# HPr minibinder: side-chain swaps on the His15 face

His15 is the landmark of this site: it is the histidine that carries the phosphoryl group when HPr, a small phosphocarrier protein of bacterial sugar uptake, does its job. The target here is an HPr from Bacillota. Around His15 lie a nonpolar patch (Ala16, Ala20, Ile47, Leu48, Leu51) and a more polar edge (Asp39, Leu40, Ser46, Thr52). All structures and all binding outcomes below are computed, and none has been measured.

Target sequence: MVEFTTTVGFEEGLHARPAAELVKVCQKALADIKIIKDDLEVNPKSILGILTLGAAHGDKIRILVNGSDENDVAKNLKAFFNK

Starting minibinder sequence: SEVERAAKAALGKFNATLLKNRGKSDETLANAIRGVLKNLSYSVLKAFLKMVVKQFDLTPEEVDVDGVKTAKDAKAELLKGAVVIPKKAAAMDQ

Backbone model:
Amino acid sequence: MVEFTTTVGFEEGLHARPAAELVKVCQKALADIKIIKDDLEVNPKSILGILTLGAAHGDKIRILVNGSDENDVAKNLKAFFNK
Amino acid sequence: SEVERAAKAALGKFNATLLKNRGKSDETLANAIRGVLKNLSYSVLKAFLKMVVKQFDLTPEEVDVDGVKTAKDAKAELLKGAVVIPKKAAAMDQ
């Protein structure tokens, strides 16, 4: 299992285009993924999950990745949020 | 602002309610959302509605923000949005 924190750097937050891109990145993963903000945990393989997270620019989120490809998935997600 | 902070709190409850009621009927979801809307002022409801439209990328055909002039109007549009969002999300996941 890989766990890390990151900051949402998108001016629009995790809405619209960044949300759609994140879903696609997560849906390619074999690993289970959880994204946590405050008390809310969502499955980022669902667009409803990402949108309801309500993550805005500057928000900190925790990401948990668990599966056979967890290291590659974590690397890709870190790159996605560090653009 | 106090209005913006209250609207953000309402948005948080709205999001949690959508997730909790995933897969349930439109009526069940609408009833749960009515609880979120209770006792909110027009100013808070309108700010909240704008946040919902932005967060879920809703179109004017789905929710009419400009036509909202009362708390009753804002609640009606928020209920429309709540029912549309899971259907829109399901279509996008296809």

The starting binder uses three stretches. On helix 1, Asn15, Leu18 and Leu19 pack on the target's Thr52; Leu19 also reaches Leu40, and the Asn15 side chain hydrogen-bonds to the Thr52 backbone. On helix 3, Gln55 and Phe56 cover Leu51, with Gln55 also at His15 and Phe56 also at Thr52. On helix 4, Ala89 sits on Leu48 and Met92 on Ile47, while the Asp93 side chain hydrogen-bonds to the Ile47 backbone.

Each candidate is compared with the parent sequence, meaning the best design so far.

## 1. Gly12, Asn15 and Ala16

This candidate puts leucine in place of Gly12, lysine in place of Asn15 and arginine in place of Ala16, all on helix 1. Its predicted binding to the target is much stronger than that of the parent sequence, so all three swaps are carried forward. Gly12 and Ala16 had no lasting contact with the target. Now Leu12 packs on Leu40, and the Arg16 side chain hydrogen-bonds to the Asp39 backbone. Lys15 keeps Asn15's bond to the Thr52 backbone and adds packing on Leu40. Elsewhere, the binder's Arg22 gains a hydrogen bond to Ser46, while Gln55 leaves His15 and Asp93 loses its bond to Ile47. Longer side chains probably help by reaching a surface that glycine and alanine could not, though the three swaps cannot be ranked.

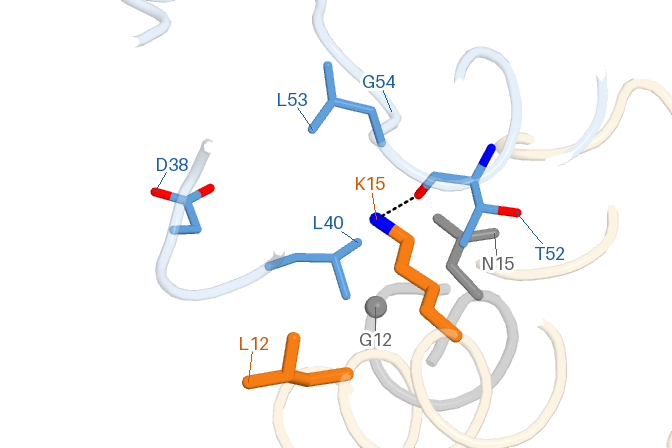
Close-up of lysine in place of Asn15 and leucine in place of Gly12, with the old side chains gray, the new ones orange and the target's Asp38, Leu40, Thr52, Leu53 and Gly54 blue. Throughout, dashed lines are the polar contacts of just the one model drawn; the description keeps to bonds found in a majority of the models.

## 2. Lys15 and Gln55

Here tyrosine takes the place of Lys15 and asparagine the place of Gln55. For this candidate, the modelled association with the target is strongly disfavored relative to the parent sequence, which stays in place. Lys15 had packed on Leu40 and Thr52 and bonded to the Thr52 backbone; Tyr15 packs on Leu51 instead. Asn55 loses Gln55's side-chain bond to the Leu51 backbone and makes only marginal contacts. The whole binder shifts: Leu12 moves from Leu40 to Gly54, and Arg16 trades the Asp39 backbone for Thr52. Asparagine's shorter side chain may fall short of Leu51, but the two swaps cannot be separated.

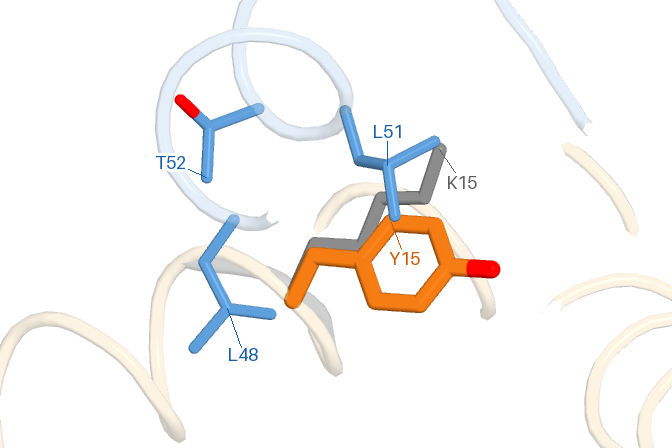
Close-up of tyrosine in place of Lys15, the old binder laid onto the new pose, with the target's Leu48, Leu51 and Thr52.

## 3. Phe56 and Asp57

Tryptophan in place of Phe56 joins leucine in place of Asp57, at the end of helix 3 and in the loop after it. With this pair, the binder's predicted hold on the target loosens greatly, and the parent sequence is kept. Phe56 had packed on Leu51 and Thr52, while Asp57 only grazed His15. The model finds no placement of the new binder that it can trust, so there are no new contacts to read. Tryptophan's extra bulk may be too much for this spot, but Leu57 could equally be at fault.

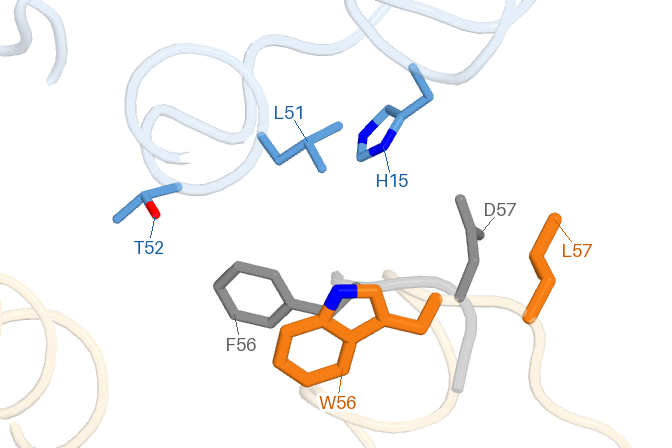
Close-up of tryptophan in place of Phe56 and leucine in place of Asp57, the variant laid onto the earlier design's pose, with the target's His15, Leu51 and Thr52.

## 4. Leu18 and Phe56

This candidate carries serine in place of Leu18 and tyrosine in place of Phe56. What the pair produces, where the target is concerned, is weaker predicted binding, and neither swap is carried forward. Tyr56 keeps Phe56's packing on Leu51 and Thr52 and even adds a hydrogen bond to Thr52. Position 18 makes only slight contact with Leu48 either way. Asp57 gains a bond to His15, but Leu12 comes off Leu40 and Arg22 loses Ser46. Those losses on helix 1 and just beyond it may outweigh the gains; the contacts do not say which swap causes them.

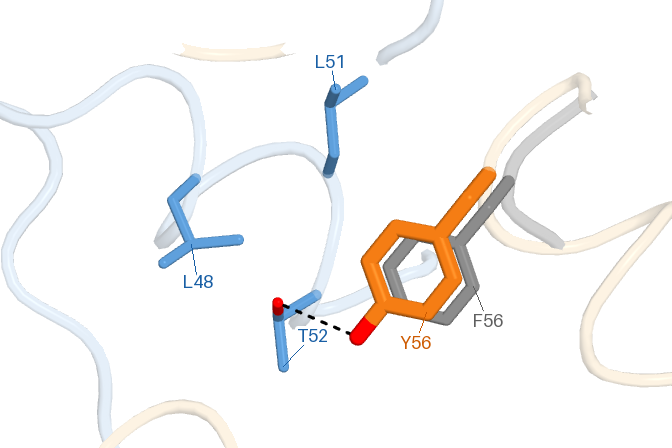
Close-up of tyrosine in place of Phe56, with the target's Leu48, Leu51 and Thr52.

## 5. Arg16

A single swap is examined: alanine in place of Arg16. The computed result is a large loss relative to the parent sequence, so Arg16 stays. Its side chain had hydrogen-bonded to the Asp39 backbone; Ala16 merely brushes Leu40, and neighboring Leu12 no longer packs there. Alanine is too short and nonpolar to replace that bond, which is the likely reason for the drop. Because nothing else changed, the loss belongs to position 16.

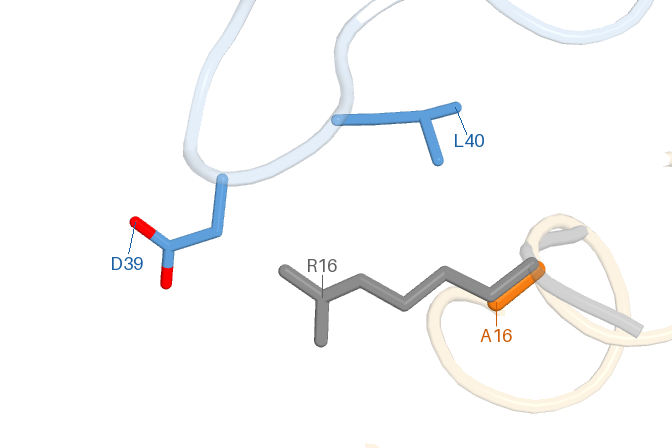
Close-up of alanine in place of Arg16, with the target's Asp39 and Leu40.

## 6. Arg16 and Met92

Leucine in place of Arg16 and leucine in place of Met92 appear strongly detrimental to binding in the predictions, and the parent sequence remains. Leu16 packs on Leu40 but gives up the bond to the Asp39 backbone, and Leu12 again loses Leu40. On helix 4, Leu92 rests on Ile47 just as Met92 did. Leucine cannot form a side-chain hydrogen bond, which may explain much of the loss, though a share from position 92 cannot be excluded.

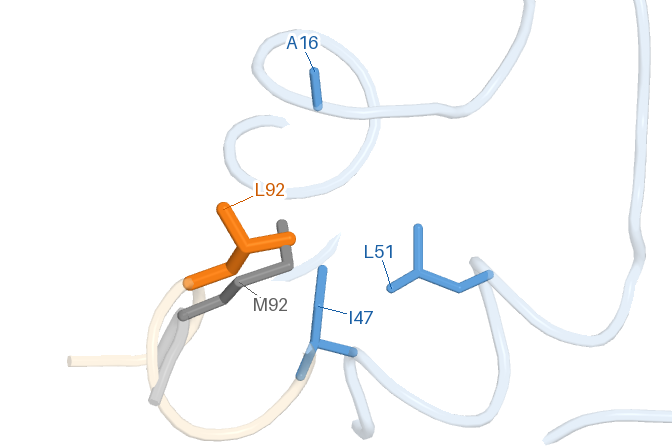
Close-up of leucine in place of Met92, with the target's Ala16, Ile47 and Leu51.

## 7. Asp57

This candidate has one swap, arginine in place of Asp57, and its predicted binding to the target is much stronger than that of the parent sequence. Arg57 is carried forward. Asp57 had little to do with the target beyond a glancing touch on His15. Arg57 packs on His15, and its side chain hydrogen-bonds to the Glu12 backbone. Leu12 also reaches Asp39 and Met92 reaches Leu51, while Gln55 loses its bond to the Leu51 backbone. A positive charge probably suits the neighborhood of acidic Glu12 better than a negative one.

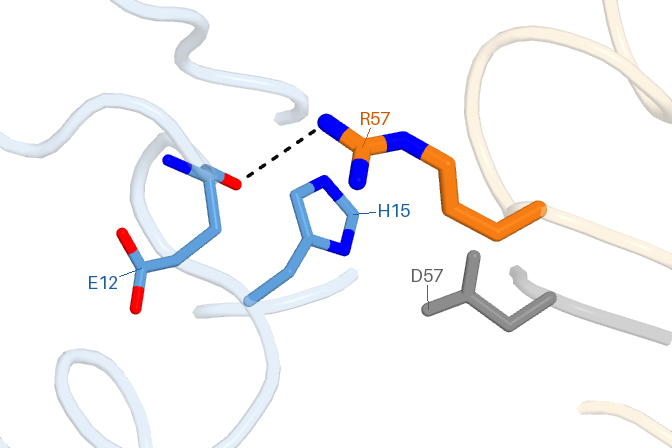
Close-up of arginine in place of Asp57, with the target's Glu12 and His15.

## 8. Leu19, Arg57 and Ala89

Methionine replaces both Leu19 and Arg57, and asparagine replaces Ala89. For the binder carrying all three, association with the target is predicted to be far less favorable than for the parent sequence, which is retained. Leu19 had packed on Leu48 and Thr52, Arg57 had held Glu12 and His15, and Ala89 had sat on Ile47 and Leu48. No reliable pose emerges for the new binder. Met57 has no charge to offer near Glu12, and Asn89 brings polarity to a nonpolar patch; either could contribute, but the blame cannot be divided.

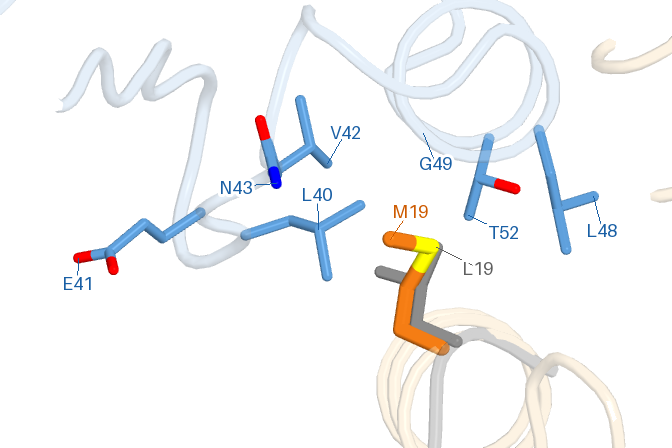
Close-up of methionine in place of Leu19, the variant laid onto the earlier design's pose, with the target's Leu40, Glu41, Val42, Asn43, Leu48, Gly49 and Thr52.

## 9. Phe56

With leucine in place of Phe56, and nothing else changed, the binder's modelled hold on the target loosens greatly. Phe56 therefore stays. In the parent sequence it packs on Thr52; for Leu56 the model offers no dependable placement. Leucine is nonpolar too, so the missing aromatic ring is the likelier cause.

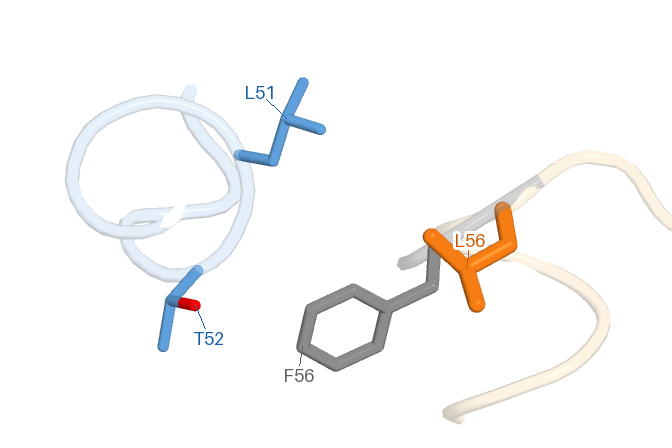
Close-up of leucine in place of Phe56, the variant laid onto the earlier design's pose, with the target's Leu51 and Thr52.

## 10. Lys15 and Arg22

Tyrosine in place of Lys15 meets tryptophan in place of Arg22, in the loop after helix 1. Together they produce much weaker predicted binding, and the parent sequence is unchanged. Lys15 had packed on Leu40 and Thr52 and bonded to the Thr52 backbone; Arg22 had bonded to Ser46 and packed on Leu48. The model cannot place the new binder with confidence. Both swaps trade a flexible, charged chain for a bulky aromatic one, which may suit this polar edge poorly.

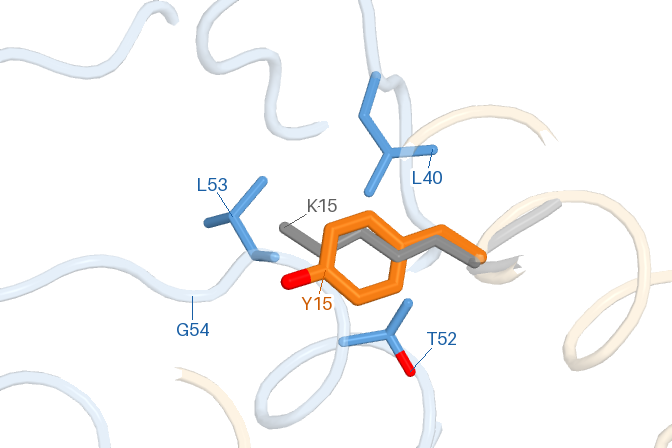
Close-up of tyrosine in place of Lys15, the variant laid onto the earlier design's pose, with the target's Leu40, Thr52, Leu53 and Gly54.

## 11. Arg16, Gln55 and Met92

Tyrosine replaces Arg16 and Met92, and arginine replaces Gln55. Predicted binding for this candidate shows a large loss relative to the parent sequence, and none of the three is kept. Tyr16 still bonds to the Asp39 backbone and adds packing on Leu40, and Tyr92 keeps Met92's contacts with Ala16, Ile47 and Leu51. Arg55 packs on Gly54 but lies close to the target's Lys37, and Leu12 leaves both Asp39 and Leu40. Repulsion between Arg55 and Lys37 is a plausible part of the cost, not a proven one.

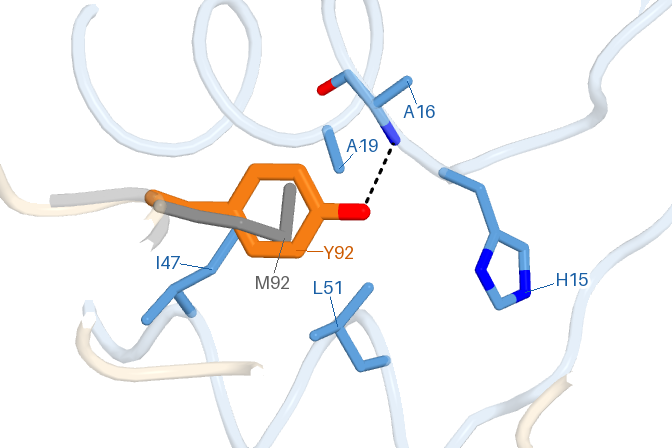
Close-up of tyrosine in place of Met92, with the target's His15, Ala16, Ala19, Ile47 and Leu51.

## 12. Leu19, Phe56 and Ala89

Methionine in place of Leu19, leucine in place of Phe56 and leucine in place of Ala89 appear, as a set, strongly detrimental to predicted binding. The parent sequence stands. The contacts at stake are Leu19 on Leu48 and Thr52, Phe56 on Thr52, and Ala89 on Ile47 and Leu48. Again no credible pose is found. Leu56 brings the same large loss when tried alone, so it may suffice here, leaving the other two unjudged.

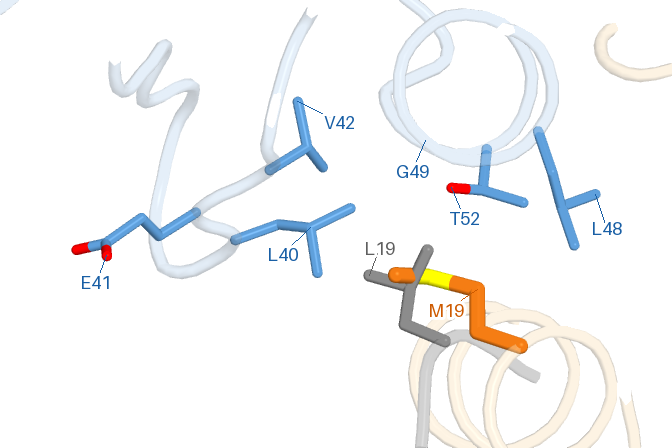
Close-up of methionine in place of Leu19, with the target's Leu40, Glu41, Val42, Leu48, Gly49 and Thr52.

## 13. Leu12 and Ala89

This is the candidate with histidine in place of both Leu12 and Ala89, and its predicted binding is much weaker than that of the parent sequence, which carries on. Leu12 had packed on Asp39 and Leu40, and Ala89 on Ile47 and Leu48. The model gives no pose worth interpreting. Histidine is more polar than either residue it replaces, a likely handicap against Leu40, Ile47 and Leu48.

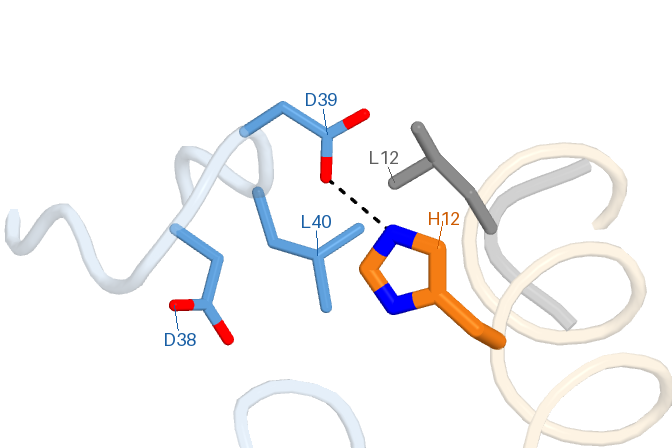
Close-up of histidine in place of Leu12, with the target's Asp38, Asp39 and Leu40.

## 14. Arg22 and Asp93

Glutamate takes the place of Arg22, and isoleucine the place of Asp93 near the end of helix 4. For this binder, association with the target is predicted to be favored over the parent sequence, and both swaps are carried forward. Glu22 makes the same contacts as Arg22, a hydrogen bond to Ser46 and packing on Leu48. Asp93 had packed on Ile47; Ile93 does so too and adds Ala20, while Met92 gains His15. Nonpolar isoleucine plausibly suits Ala20 and Ile47 better than a charged side chain, but the gain belongs to the pair.

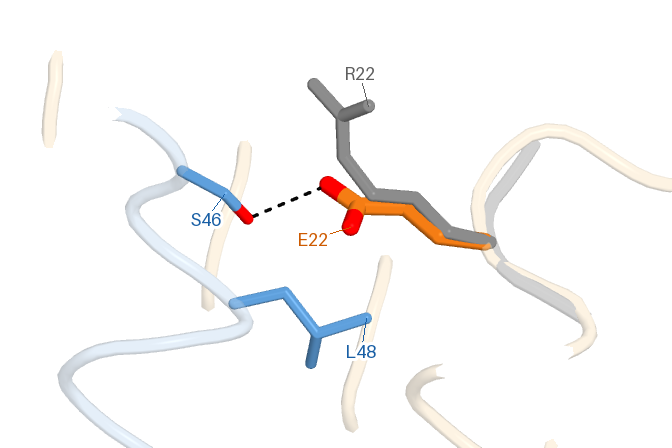
Close-up of glutamate in place of Arg22, with the target's Ser46 and Leu48.

## 15. Pro86 and Lys88

With glutamine in place of Pro86 and arginine in place of Lys88, both on helix 4, the binder's predicted hold on the target loosens greatly. The parent sequence is kept. Pro86 had only skimmed Leu48 and Lys88 had touched nothing steadily; neither replacement makes a lasting contact. Met92 loses His15 and Ile93 loses Ala20, while Leu18 gains Thr52. These modest changes do not explain so large a drop.

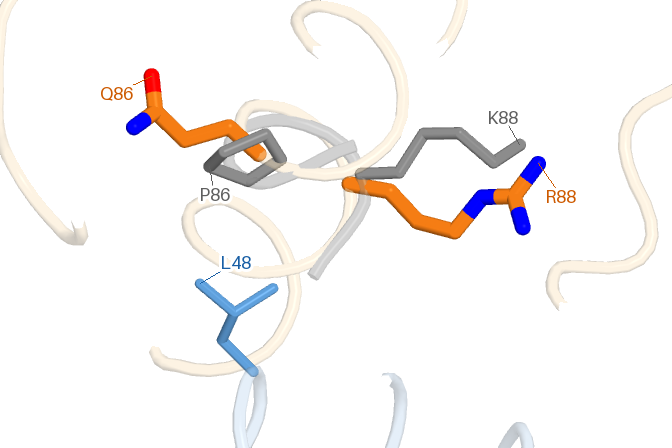
Close-up of glutamine in place of Pro86 and arginine in place of Lys88, with the target's Leu48.

## 16. Leu19

Phenylalanine in place of Leu19, a lone swap, produces much weaker predicted binding, and Leu19 remains. Leu19 packs on Leu48 and Thr52; Phe19 turns to Val42, Asn43 and Gly49. Leu12 comes away from Asp39 and Leu40, although Leu18 gains Thr52, Phe56 gains Leu51 and Gln55 regains its bond to the Leu51 backbone. The larger ring probably does not fit where leucine did.

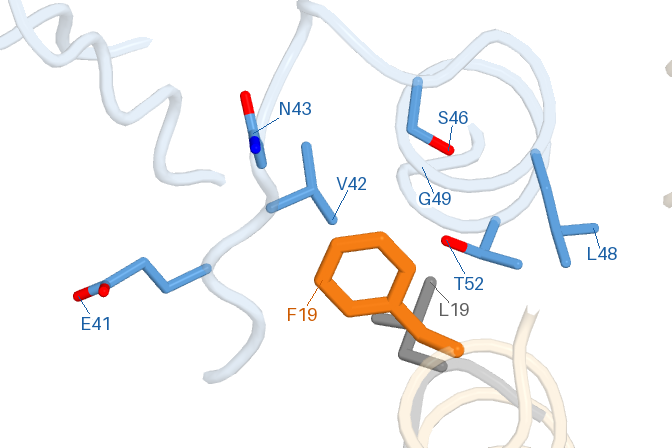
Close-up of phenylalanine in place of Leu19, with the target's Glu41, Val42, Asn43, Ser46, Leu48, Gly49 and Thr52.

## The resulting design

The overall best is the candidate that introduced Glu22 and Ile93, on top of Leu12, Lys15, Arg16 and Arg57. It is predicted to bind far better than the starting design, and its modelled interface is a confident one.

Final binder sequence: SEVERAAKAALLKFKRTLLKNEGKSDETLANAIRGVLKNLSYSVLKAFLKMVVKQFRLTPEEVDVDGVKTAKDAKAELLKGAVVIPKKAAAMIQ

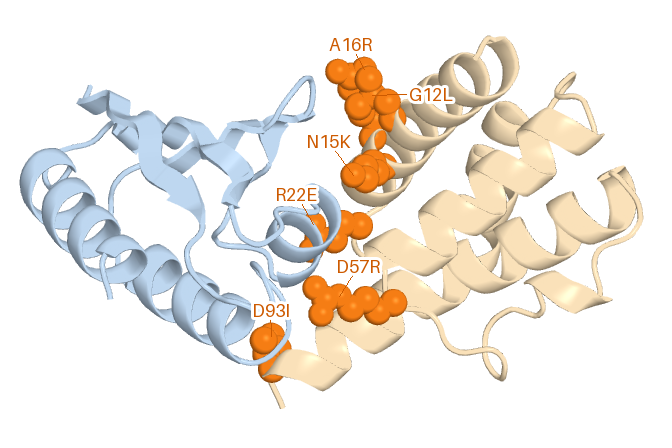
The whole final complex, target pale blue and binder pale orange, with the side chains that differ from the start as orange spheres.

## What this target wants from a binder

The predictions favor a helix 1 that pairs nonpolar packing with long, polar reach. Position 16 wants arginine bonded to the Asp39 backbone: alanine alone costs a great deal, and leucine and tyrosine fail in company. Lysine at 15 serves Leu40 and Thr52, and tyrosine there fails twice, each time beside another swap. Leucine suits position 12, against Asp39 and Leu40, though it was never tested alone. Position 19 also wants leucine; phenylalanine is clearly disfavored, and methionine is unproven.

Position 56 calls for phenylalanine. Leucine fails by itself, while tyrosine and tryptophan did poorly only alongside other changes. Next to it, arginine at 57 has the clearest support of any gain, reaching His15 and the Glu12 backbone where aspartate barely did.

Helix 4 should stay mostly nonpolar against Ala16, Ala20, Ile47, Leu48 and Leu51, with alanine at 89, methionine at 92 and probably isoleucine at 93. Replacements at 89 and 92 always came with others, so the case for those two is suggestive only. At 22, arginine and glutamate make the same contacts, and which is better remains open. The things to avoid are a shortened side chain at 16, a lost aromatic ring at 56, added bulk at 19 and, more tentatively, positive charge at 55 near Lys37. Pro86 and Lys88 are best left alone, even though their contacts do not show why.